The binder, a nanobody, covered a patch of a Bacillales spore coat protein where a helix lay beside a short exposed strand and the loop leading into it. No binding measurements entered this account, and every structure and effect described was a prediction.

Target sequence: MTTLPAVDLGIMAEHLSAHKGVINKLEVYQANVTNTVLKDIIILQTNMMRAHVRIMLAFINPDDSGYIEVPDLNDYLRTNNHKGMKEQGSNVNNQWIALEAHTTAKCMSNENYFSALMMKDQNVRNAHVEMALQQLAVQEKYAAFIQEKGWTFVPHVSAHDQVNTYQYFQHMLEQ

Starting nanobody, numbered sequentially along the chain: QVQLVESGGGLVQPGRSLRLSCAASGYDVTDGKDAWYRQAPGKQRELVASIDKWSIKRYADSVKGRFTISRDNGKNTVYLQMNSLKPEDTAVYYCNVGDGEYWGQGTQVTVSS

Here is the predicted structure of the unmutated complex.
């Protein structure tokens, strides 16, 4: 029987509880969006998070040994066929769901990476870094979708302020 | 009723590659854990790689980075790609499917100059 460091087990127990809630939320989102591109991103995130749960359970399983490999993000695309599309929401749900799901992916990415910094088992830590990067990739898909729809506000700095910032720091590595 | 046909073994030089195949009939390889084990002369059988029904892959430390387990669900076949082969990889390799229930007959892999 392989045992885990106590901190790794404790953090994964918290993550498993949170994943139950977030997966349920994403399933509700799938039923309440009408845009197919948005729905596909939500399905990808849901499948990815189900895989993350299975990976954490594999680390905790007392009967397993050996190095666990986190699947590539693209592997989660092939496990879905739009099941669960029985109830459709109105078009007005697409915007707030996209904005909330984007925030969920950002927060989950941050939480996985921060947890990885505290983990002691190298395989558990490496897996959580990969899981964080997969949530980052998902949030980038939401960000691109939101930008395409014009649902984002991204003001830019003045050229003057950007040049001043560069000039202030450009020699910082010189003596 | 369940039949496993292993192939792809042989004699190869160090540093070369082999691909083992395990074609199953009477059992869907996606329904459980599939694995490759090996047994060298005078040694106990050891797990080399496994892939579960969720496609989570595991590897022995001695083959990590060199071997890859996979399956083709359309052909109902489990594969072991063995790269950068070493003399210590010499063994009879066994396919195991169905969460440990079904075993193949074994295929010899010999790595020698």
């Amino acid at each position: 029987m392989t045992t885990l460091p106590a901190v790794d087990l404790g953090i994964m127990a918290e993550h498993l509880s949170a994943h139950k809630g977030v997966i349920n939320k994403l399933e509700v989102y799938q039923a309440n969006v009408t845009n197919t591109v948005l729905k596909d991103i939500i399905i990808l995130q849901t499948n990815m998070m189900r895989a993350h749960v299975r990976i954490m359970l594999a680390f905790i399983n007392p009967d397993d040994s050996g190095y666990i490999e986190v699947p590539d993000l693209n592997d989660y695309l092939r496990t879905n066929n739009h099941k669960g599309m029985k109830e459709q929401g109105s078009n007005v749900n697409n915007q707030w769901i996209a904005l909330e799901a984007h925030t969920t992916a950002k927060c989950m990415s941050n939480e996985n990476y921060f947890s990885a910094l505290m983990m002691k088992d190298q395989n558990v830590r490496n897996a959580h870094v990969e899981m964080a990067l997969q949530q980052l990739a998902v949030q980038e898909k939401y960000a691109a979708f939101i930008q395409e729809k014009g649902w984002t506000f991204v003001p830019h700095v003045s050229a003057h302020d950007q040049v001043n910032t560069y000039q202030y720091f450009q020699h910082m590595l010189e003596q | 009723q369940v039949q496993l046909v292993e192939s792809g073994g042989g004699l190869v030089q160090p540093g070369r590659s082999l691909r083992l195949s395990c074609a199953a009939s009477g059992y869907d390889v996606t329904d459980g854990k599939d694995a490759w084990y090996r047994q060298a002369p005078g040694k106990q059988r050891e797990l080399v790689a496994s892939i579960d029904k969720w496609s989570i892959k595991r590897y022995a430390d001695s083959v990590k980075g060199r071997f890859t387990i996979s399956r083709d669900n359309g052909k109902n076949t489990v594969y072991l790609q063995m790269n950068s082969l070493k003399p210590e990889d010499t063994a009879v390799y066994y396919c195991n499917v169905g969460d440990g229930e079904y075993w193949g007959q074994g295929t010899q892999v010999t790595v020698s100059s």

In the starting model, CDR2 supplied most of the interface. Binder Trp54 rested against target Arg54 on the helix, and binder Ile56 against target Arg54 and Ile55. The backbones of binder Lys57 and Tyr59 hydrogen-bonded to those of target Glu69 and Tyr67 in the strand. Binder Arg58 and Lys33 (CDR1) formed salt bridges with Asp64 in the target loop, while the binder's framework Lys64 lay against target Tyr67. Each round of mutations was made on the best design so far, called the reference, and compared with it. Mutations always denote binder residues.

In round 1, Lys53Glu with Arg58Lys was predicted to boost binding. Lys58 kept the salt bridge to target Asp64 and the contact with target Ile68, but gave up the arginine's hydrogen bonds to the backbone of target Ala58 and Ser65. Position 53 had no steady contact before or after, so the contacts did not explain the gain, although a negative charge may have suited the vicinity of target Arg54. Both mutations entered the reference.

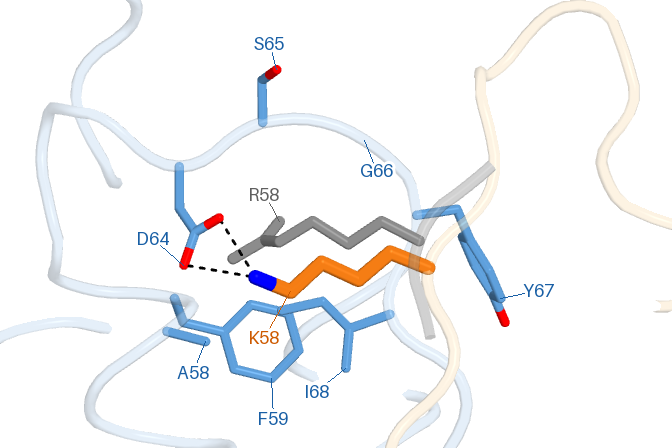
Arg58Lys is shown near target Asp64, Ser65 and Ile68, with the old side chain gray, the new one orange and target residues blue. Throughout, dashed lines are the polar contacts of just the one model drawn; a bond that most other predictions lack is treated as absent in the text.

Round 2, Lys57Arg with Tyr59Val, was disfavored by the calculation. Both positions kept their backbone hydrogen bonds to the strand. Arg57 formed a salt bridge with target Asp75 and Val59 leaned on target Tyr67, but neither packed against target Glu69 as its predecessor had. That loss may have outweighed the new charge pair, and the reference was retained.

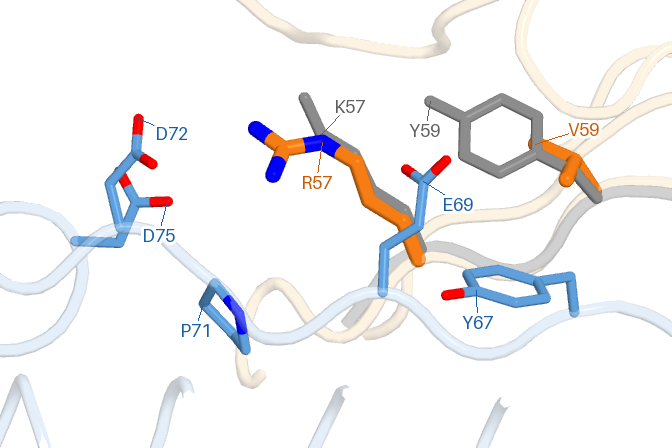
Lys57Arg and Tyr59Val are shown with target Tyr67, Glu69 and Asp75.

Round 3 combined Trp54Asp, Lys58Val and Tyr59His and underperformed in silico. The variant could not be placed reliably on the target, so its contacts were unknown. Aspartate lacked the broad ring that had covered target Arg54, and valine could not form a salt bridge with target Asp64. Either loss could have contributed, as could the smaller ring at position 59.

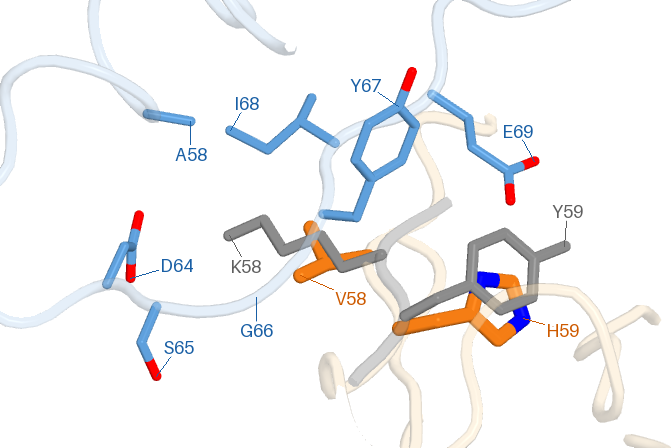
Lys58Val and Tyr59His are shown with target Asp64, Tyr67, Ile68 and Glu69.

Ile56Phe, Lys57Gly and Tyr59Phe, in round 4, were far inferior by the score. No dependable binding geometry emerged. In the reference, Ile56 sat among target Arg54, Ile55 and Pro71, where a rigid ring may have fitted poorly. Glycine also removed the side chain lying on target Glu69 and probably loosened the backbone that paired with the strand.

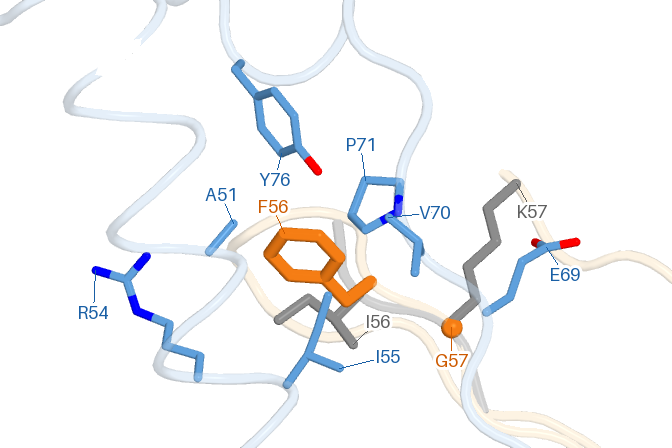
Ile56Phe and Lys57Gly are overlaid on the reference pose beside target Arg54, Ile55, Glu69 and Pro71.

In round 5, Ile56Ser, Lys57Ile and Tyr59Trp were predicted to diminish binding sharply. The placement was again uncertain. A small polar serine would have offered little to the nonpolar side chains of target Ile55 and Pro71. The other mutations removed a positive charge and enlarged a ring next to target Glu69, and their effects could not be separated.

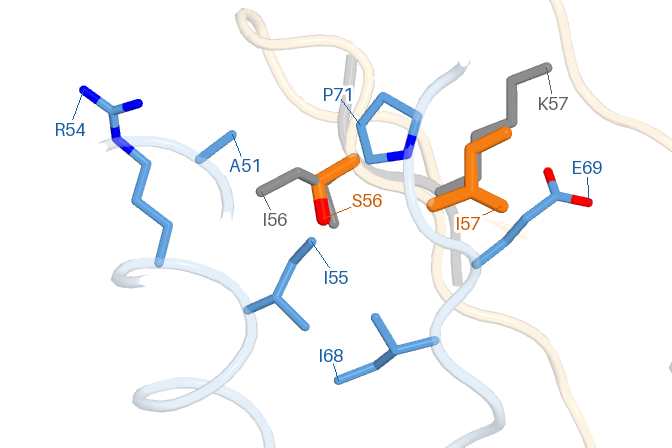
Ile56Ser and Lys57Ile are superimposed on the reference pose with target Arg54, Ile55, Glu69 and Pro71.

The calculation strongly disfavored round 6, which comprised Ser55Tyr, Lys57Pro and Tyr59Phe. It yielded no trustworthy complex. Proline has no amide hydrogen and restricts the backbone, so it plausibly disturbed the pairing with target Glu69. Tyrosine also added considerable bulk where the small Ser55 had touched target Asp75.

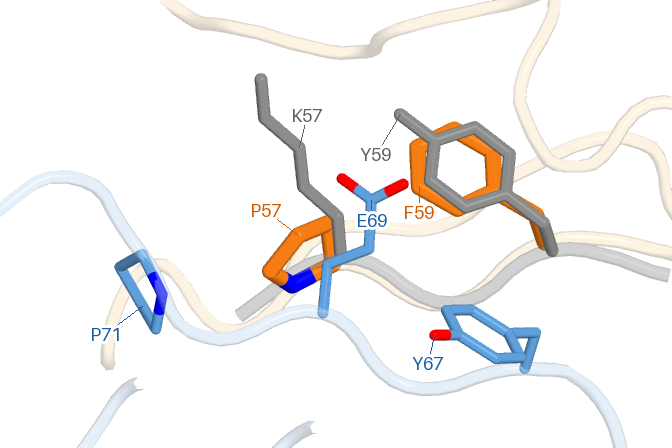
Lys57Pro and Tyr59Phe are shown with target Tyr67, Glu69 and Pro71.

Round 7 introduced Trp54Asp, Ser55His and Tyr59Met and underperformed badly in silico. With the binder's position unresolved, only the earlier contacts offered clues. Aromatic rings were removed from both target Arg54 and Glu69, and a larger residue was placed by target Asp75. As in round 3, an aspartate that might have attracted the arginine did not rescue the combination.

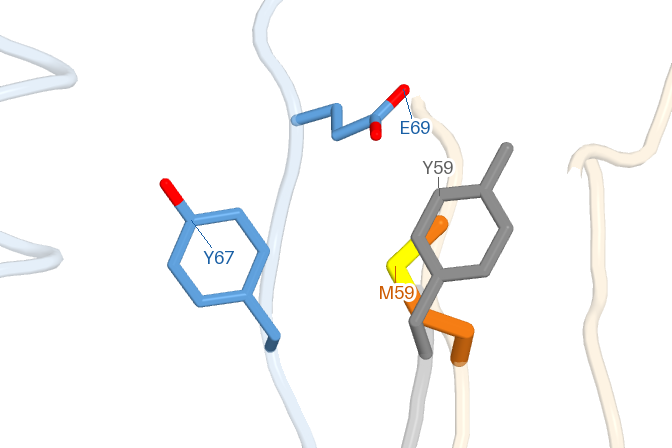
Tyr59Met is shown beside target Tyr67 and Glu69.

Trp54Gln, Ile56Asn and Tyr59Asn made round 8 markedly inferior by the score. The model did not settle on a clear arrangement. Polar amides had replaced the largely nonpolar side chains that covered target Arg54, Ile55, Pro71 and Glu69. Amides are costly to strip of water unless they find hydrogen-bond partners, which may have explained the decline.

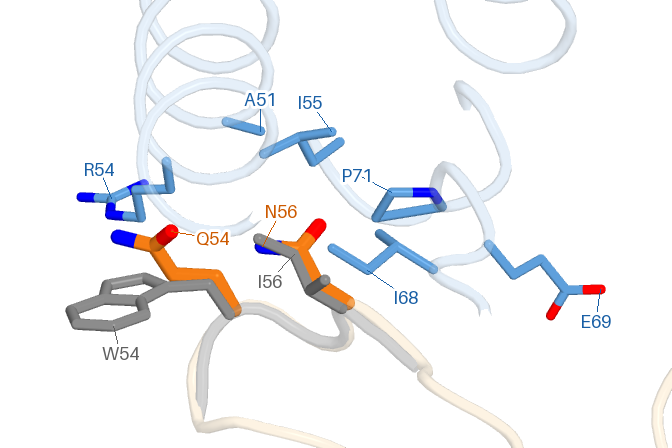
Ile56Asn and Trp54Gln are laid onto the reference pose near target Ala51, Arg54, Ile55 and Pro71.

For round 9, Ser55Asp with Tyr59Ile was predicted to diminish binding greatly. No reliable contacts could be assigned. The new aspartate would have faced target Asp75, making charge repulsion a reasonable suspect. Isoleucine, like valine in round 2, may also have been a poor substitute for the flat ring on target Glu69.

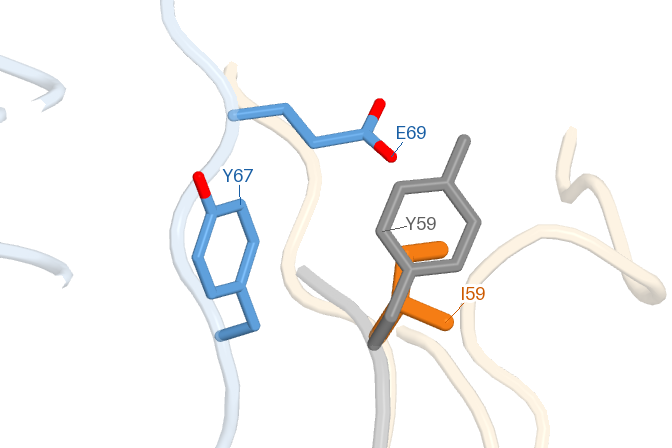
Tyr59Ile is shown with target Tyr67 and Glu69.

Round 10, with Trp54Leu, Lys58Arg and Tyr59Phe, performed about as well as the reference in silico. Leu54 still lay against target Arg54 and also reached Ala51. Arg58 kept the salt bridge to target Asp64 and hydrogen-bonded to the backbone of target Ser65 and Gly66. Phe59 preserved the tyrosine's contacts, suggesting that the hydroxyl was dispensable. Binder Asp52 and Glu53 also gained salt bridges to target Arg54, yet the added contacts brought no net advantage, and the mutations were not carried forward.

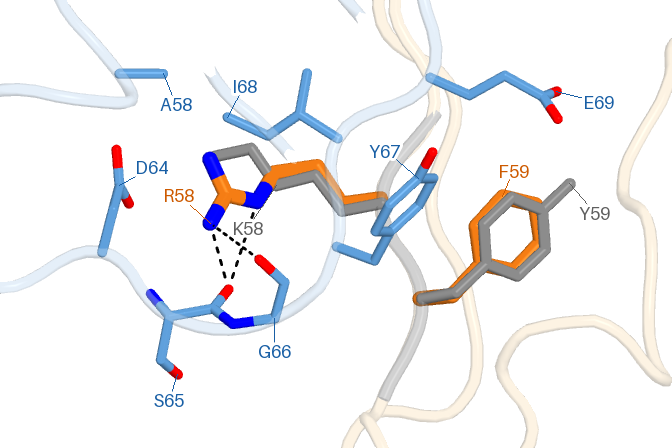
Lys58Arg and Tyr59Phe are shown with target Asp64, Ser65, Gly66, Tyr67 and Glu69.

Ile56Thr with Tyr59Glu, in round 11, was heavily disfavored by the calculation. The docking was too uncertain to interpret. Threonine kept the branching of isoleucine but offered less nonpolar surface to target Ile55 and Pro71. Glutamate replaced the ring on target Glu69 with a like charge, which probably added repulsion.

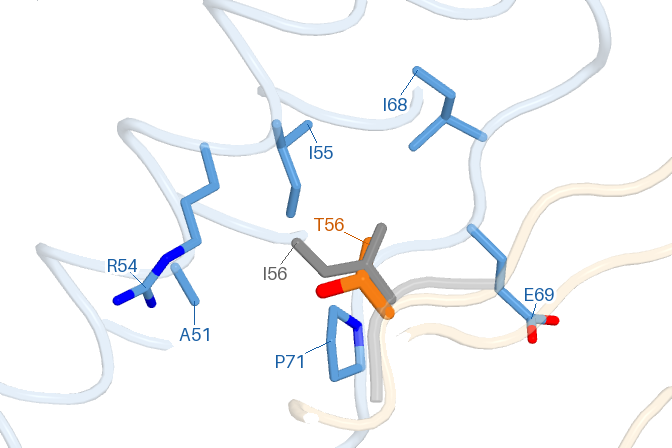
Ile56Thr is overlaid on the reference pose among target Arg54, Ile55 and Pro71.

In round 12, Trp54Tyr, Ile56Trp and Lys58Trp fell far below the reference by the score. No convincing complex was obtained. Tyrosine was a fairly conservative replacement, but tryptophan at 56 may have crowded the space between the target's helix and Pro71. At 58, it removed the charge that had paired with target Asp64.

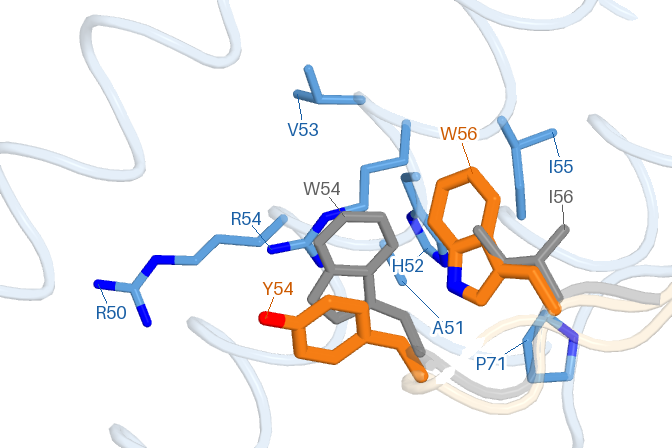
Ile56Trp and Trp54Tyr are superimposed on the reference pose beside target Ala51, Arg54, Ile55 and Pro71.

Round 13 brought together Ile56Thr, Lys57Ser and Lys58Leu and underperformed by a wide margin in silico. The binding mode was left undefined. Besides reducing the nonpolar contact at 56, the mutations removed neighboring positive charges from a segment facing target Asp64 and Glu69. Leucine might have packed against target Ile68, but could not have replaced the salt bridge.

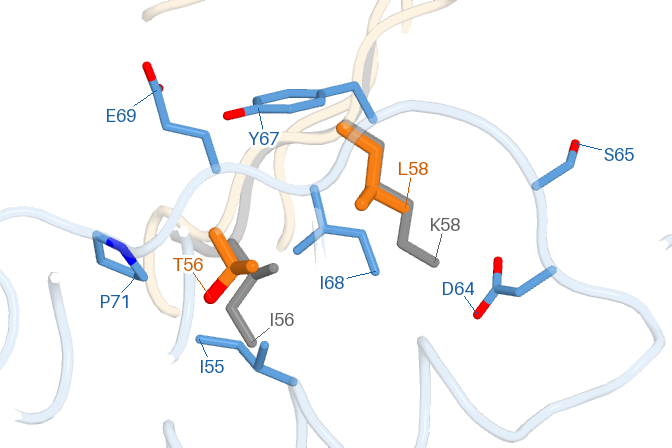
Ile56Thr and Lys58Leu are laid onto the reference pose with target Ile55, Asp64, Ile68 and Pro71.

Trp54Phe with Ser55Asn, in round 14, left predicted binding essentially unchanged. Phe54 took over the contact with target Arg54, and Asn55 that with target Asp75. Together with round 10, this suggested that position 54 accepted several sizeable hydrophobic side chains, while 55 tolerated another small, neutral polar one. The reference stayed as it was.

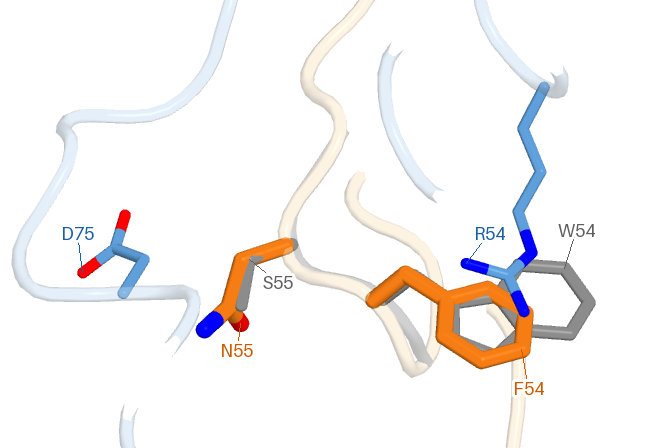
Trp54Phe and Ser55Asn are shown with target Arg54 and Asp75.

In round 15, Asp52Ser with Lys58Arg was predicted to diminish binding severely. The variant had no well-defined position on the target. Arg58 had been compatible with the interface at the start and in round 10, so suspicion fell on Asp52Ser, although it was not tested alone. Asp52 made no steady target contact in the reference, but it may have supported the CDR2 loop or attracted target Arg54, as its salt bridge in round 10 suggested.

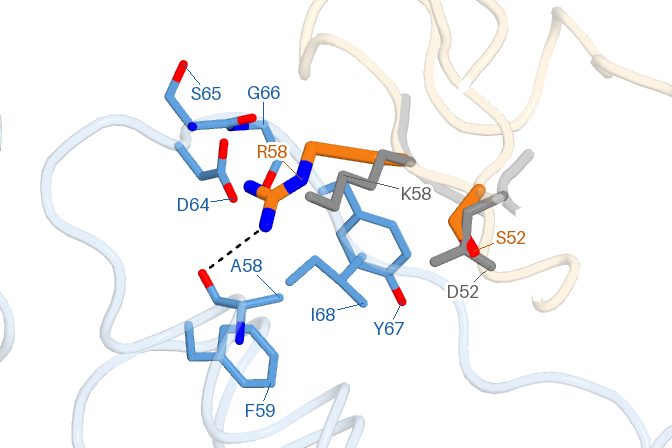
Lys58Arg and Asp52Ser are shown, with target residues including Asp64, Ser65 and Ile68.

Round 16, comprising Thr30Asp, Asp52Glu and Lys57Arg, was strongly favored by the calculation. Glu52, one methylene longer than aspartate, formed a salt bridge with target Arg54. Binder Glu53 joined it there, and binder Trp54 gained contacts with target Arg50 and Ala51. Arg57 kept both the backbone bond and the packing against target Glu69, unlike in round 2, while position 30 in CDR1 remained without a steady contact. A closer fit around the helix was a plausible explanation, but no mutation was isolated, and salt bridges to Arg54 had not sufficed in round 10. All three mutations were carried forward.

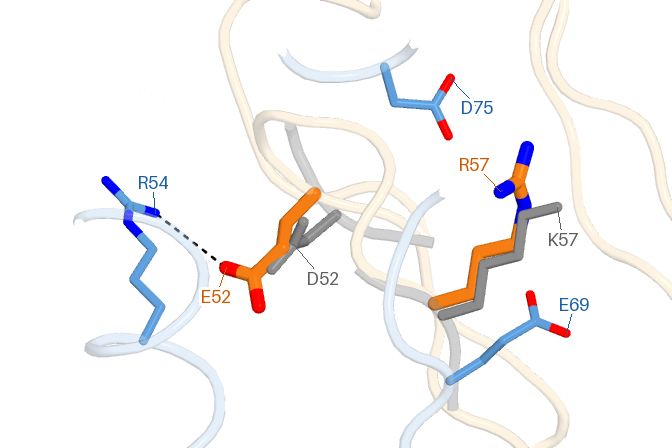
Lys57Arg and Asp52Glu are shown with target Arg54, Glu69 and Asp75.

This variant was the best overall, with a confidently modelled interface and much stronger predicted binding than the start. It carried Thr30Asp, Asp52Glu, Lys53Glu, Lys57Arg and Arg58Lys.

Final sequence: QVQLVESGGGLVQPGRSLRLSCAASGYDVDDGKDAWYRQAPGKQRELVASIEEWSIRKYADSVKGRFTISRDNGKNTVYLQMNSLKPEDTAVYYCNVGDGEYWGQGTQVTVSS

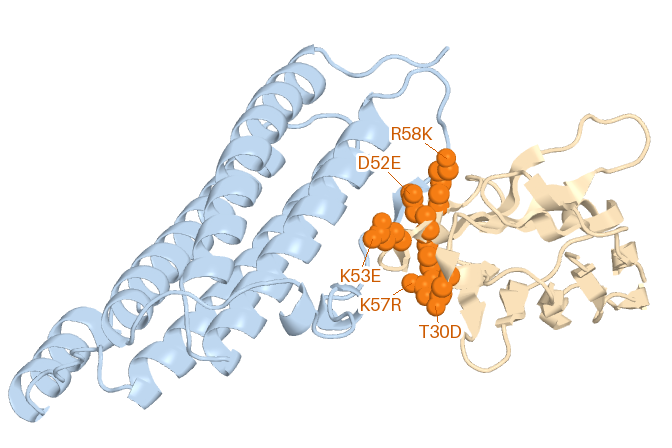
The whole final complex is shown with the target pale blue, the binder pale orange and the side chains that differ from the start as orange spheres.

Taken together, the predictions favored a CDR2 that was acidic and hydrophobic toward the target's helix and basic toward its strand and loop. In the best design, glutamates at binder positions 52 and 53 paired with target Arg54. Position 54 suited a sizeable hydrophobic residue, with tryptophan spreading over target Asn47, Arg50, Ala51, Arg54 and Tyr76. Position 55 suited serine or asparagine beside target Asp75, and 56 suited isoleucine against target Ala51, Arg54, Ile55 and Pro71. Along the strand, the calculations favored intact backbone pairing with target Glu69 and Tyr67, lysine or arginine at 57, and tyrosine or phenylalanine at 59. Position 58 called for lysine or arginine to meet target Asp64.

The disfavored designs included those that lost the acid at 52, made 54 small or polar, replaced Ile56, put glycine or proline at 57, or removed the positive charge at 58. Acids facing target Asp75 or Glu69 also accompanied poorer predictions. Because every round changed several residues at once, these were patterns to avoid rather than established effects of single mutations.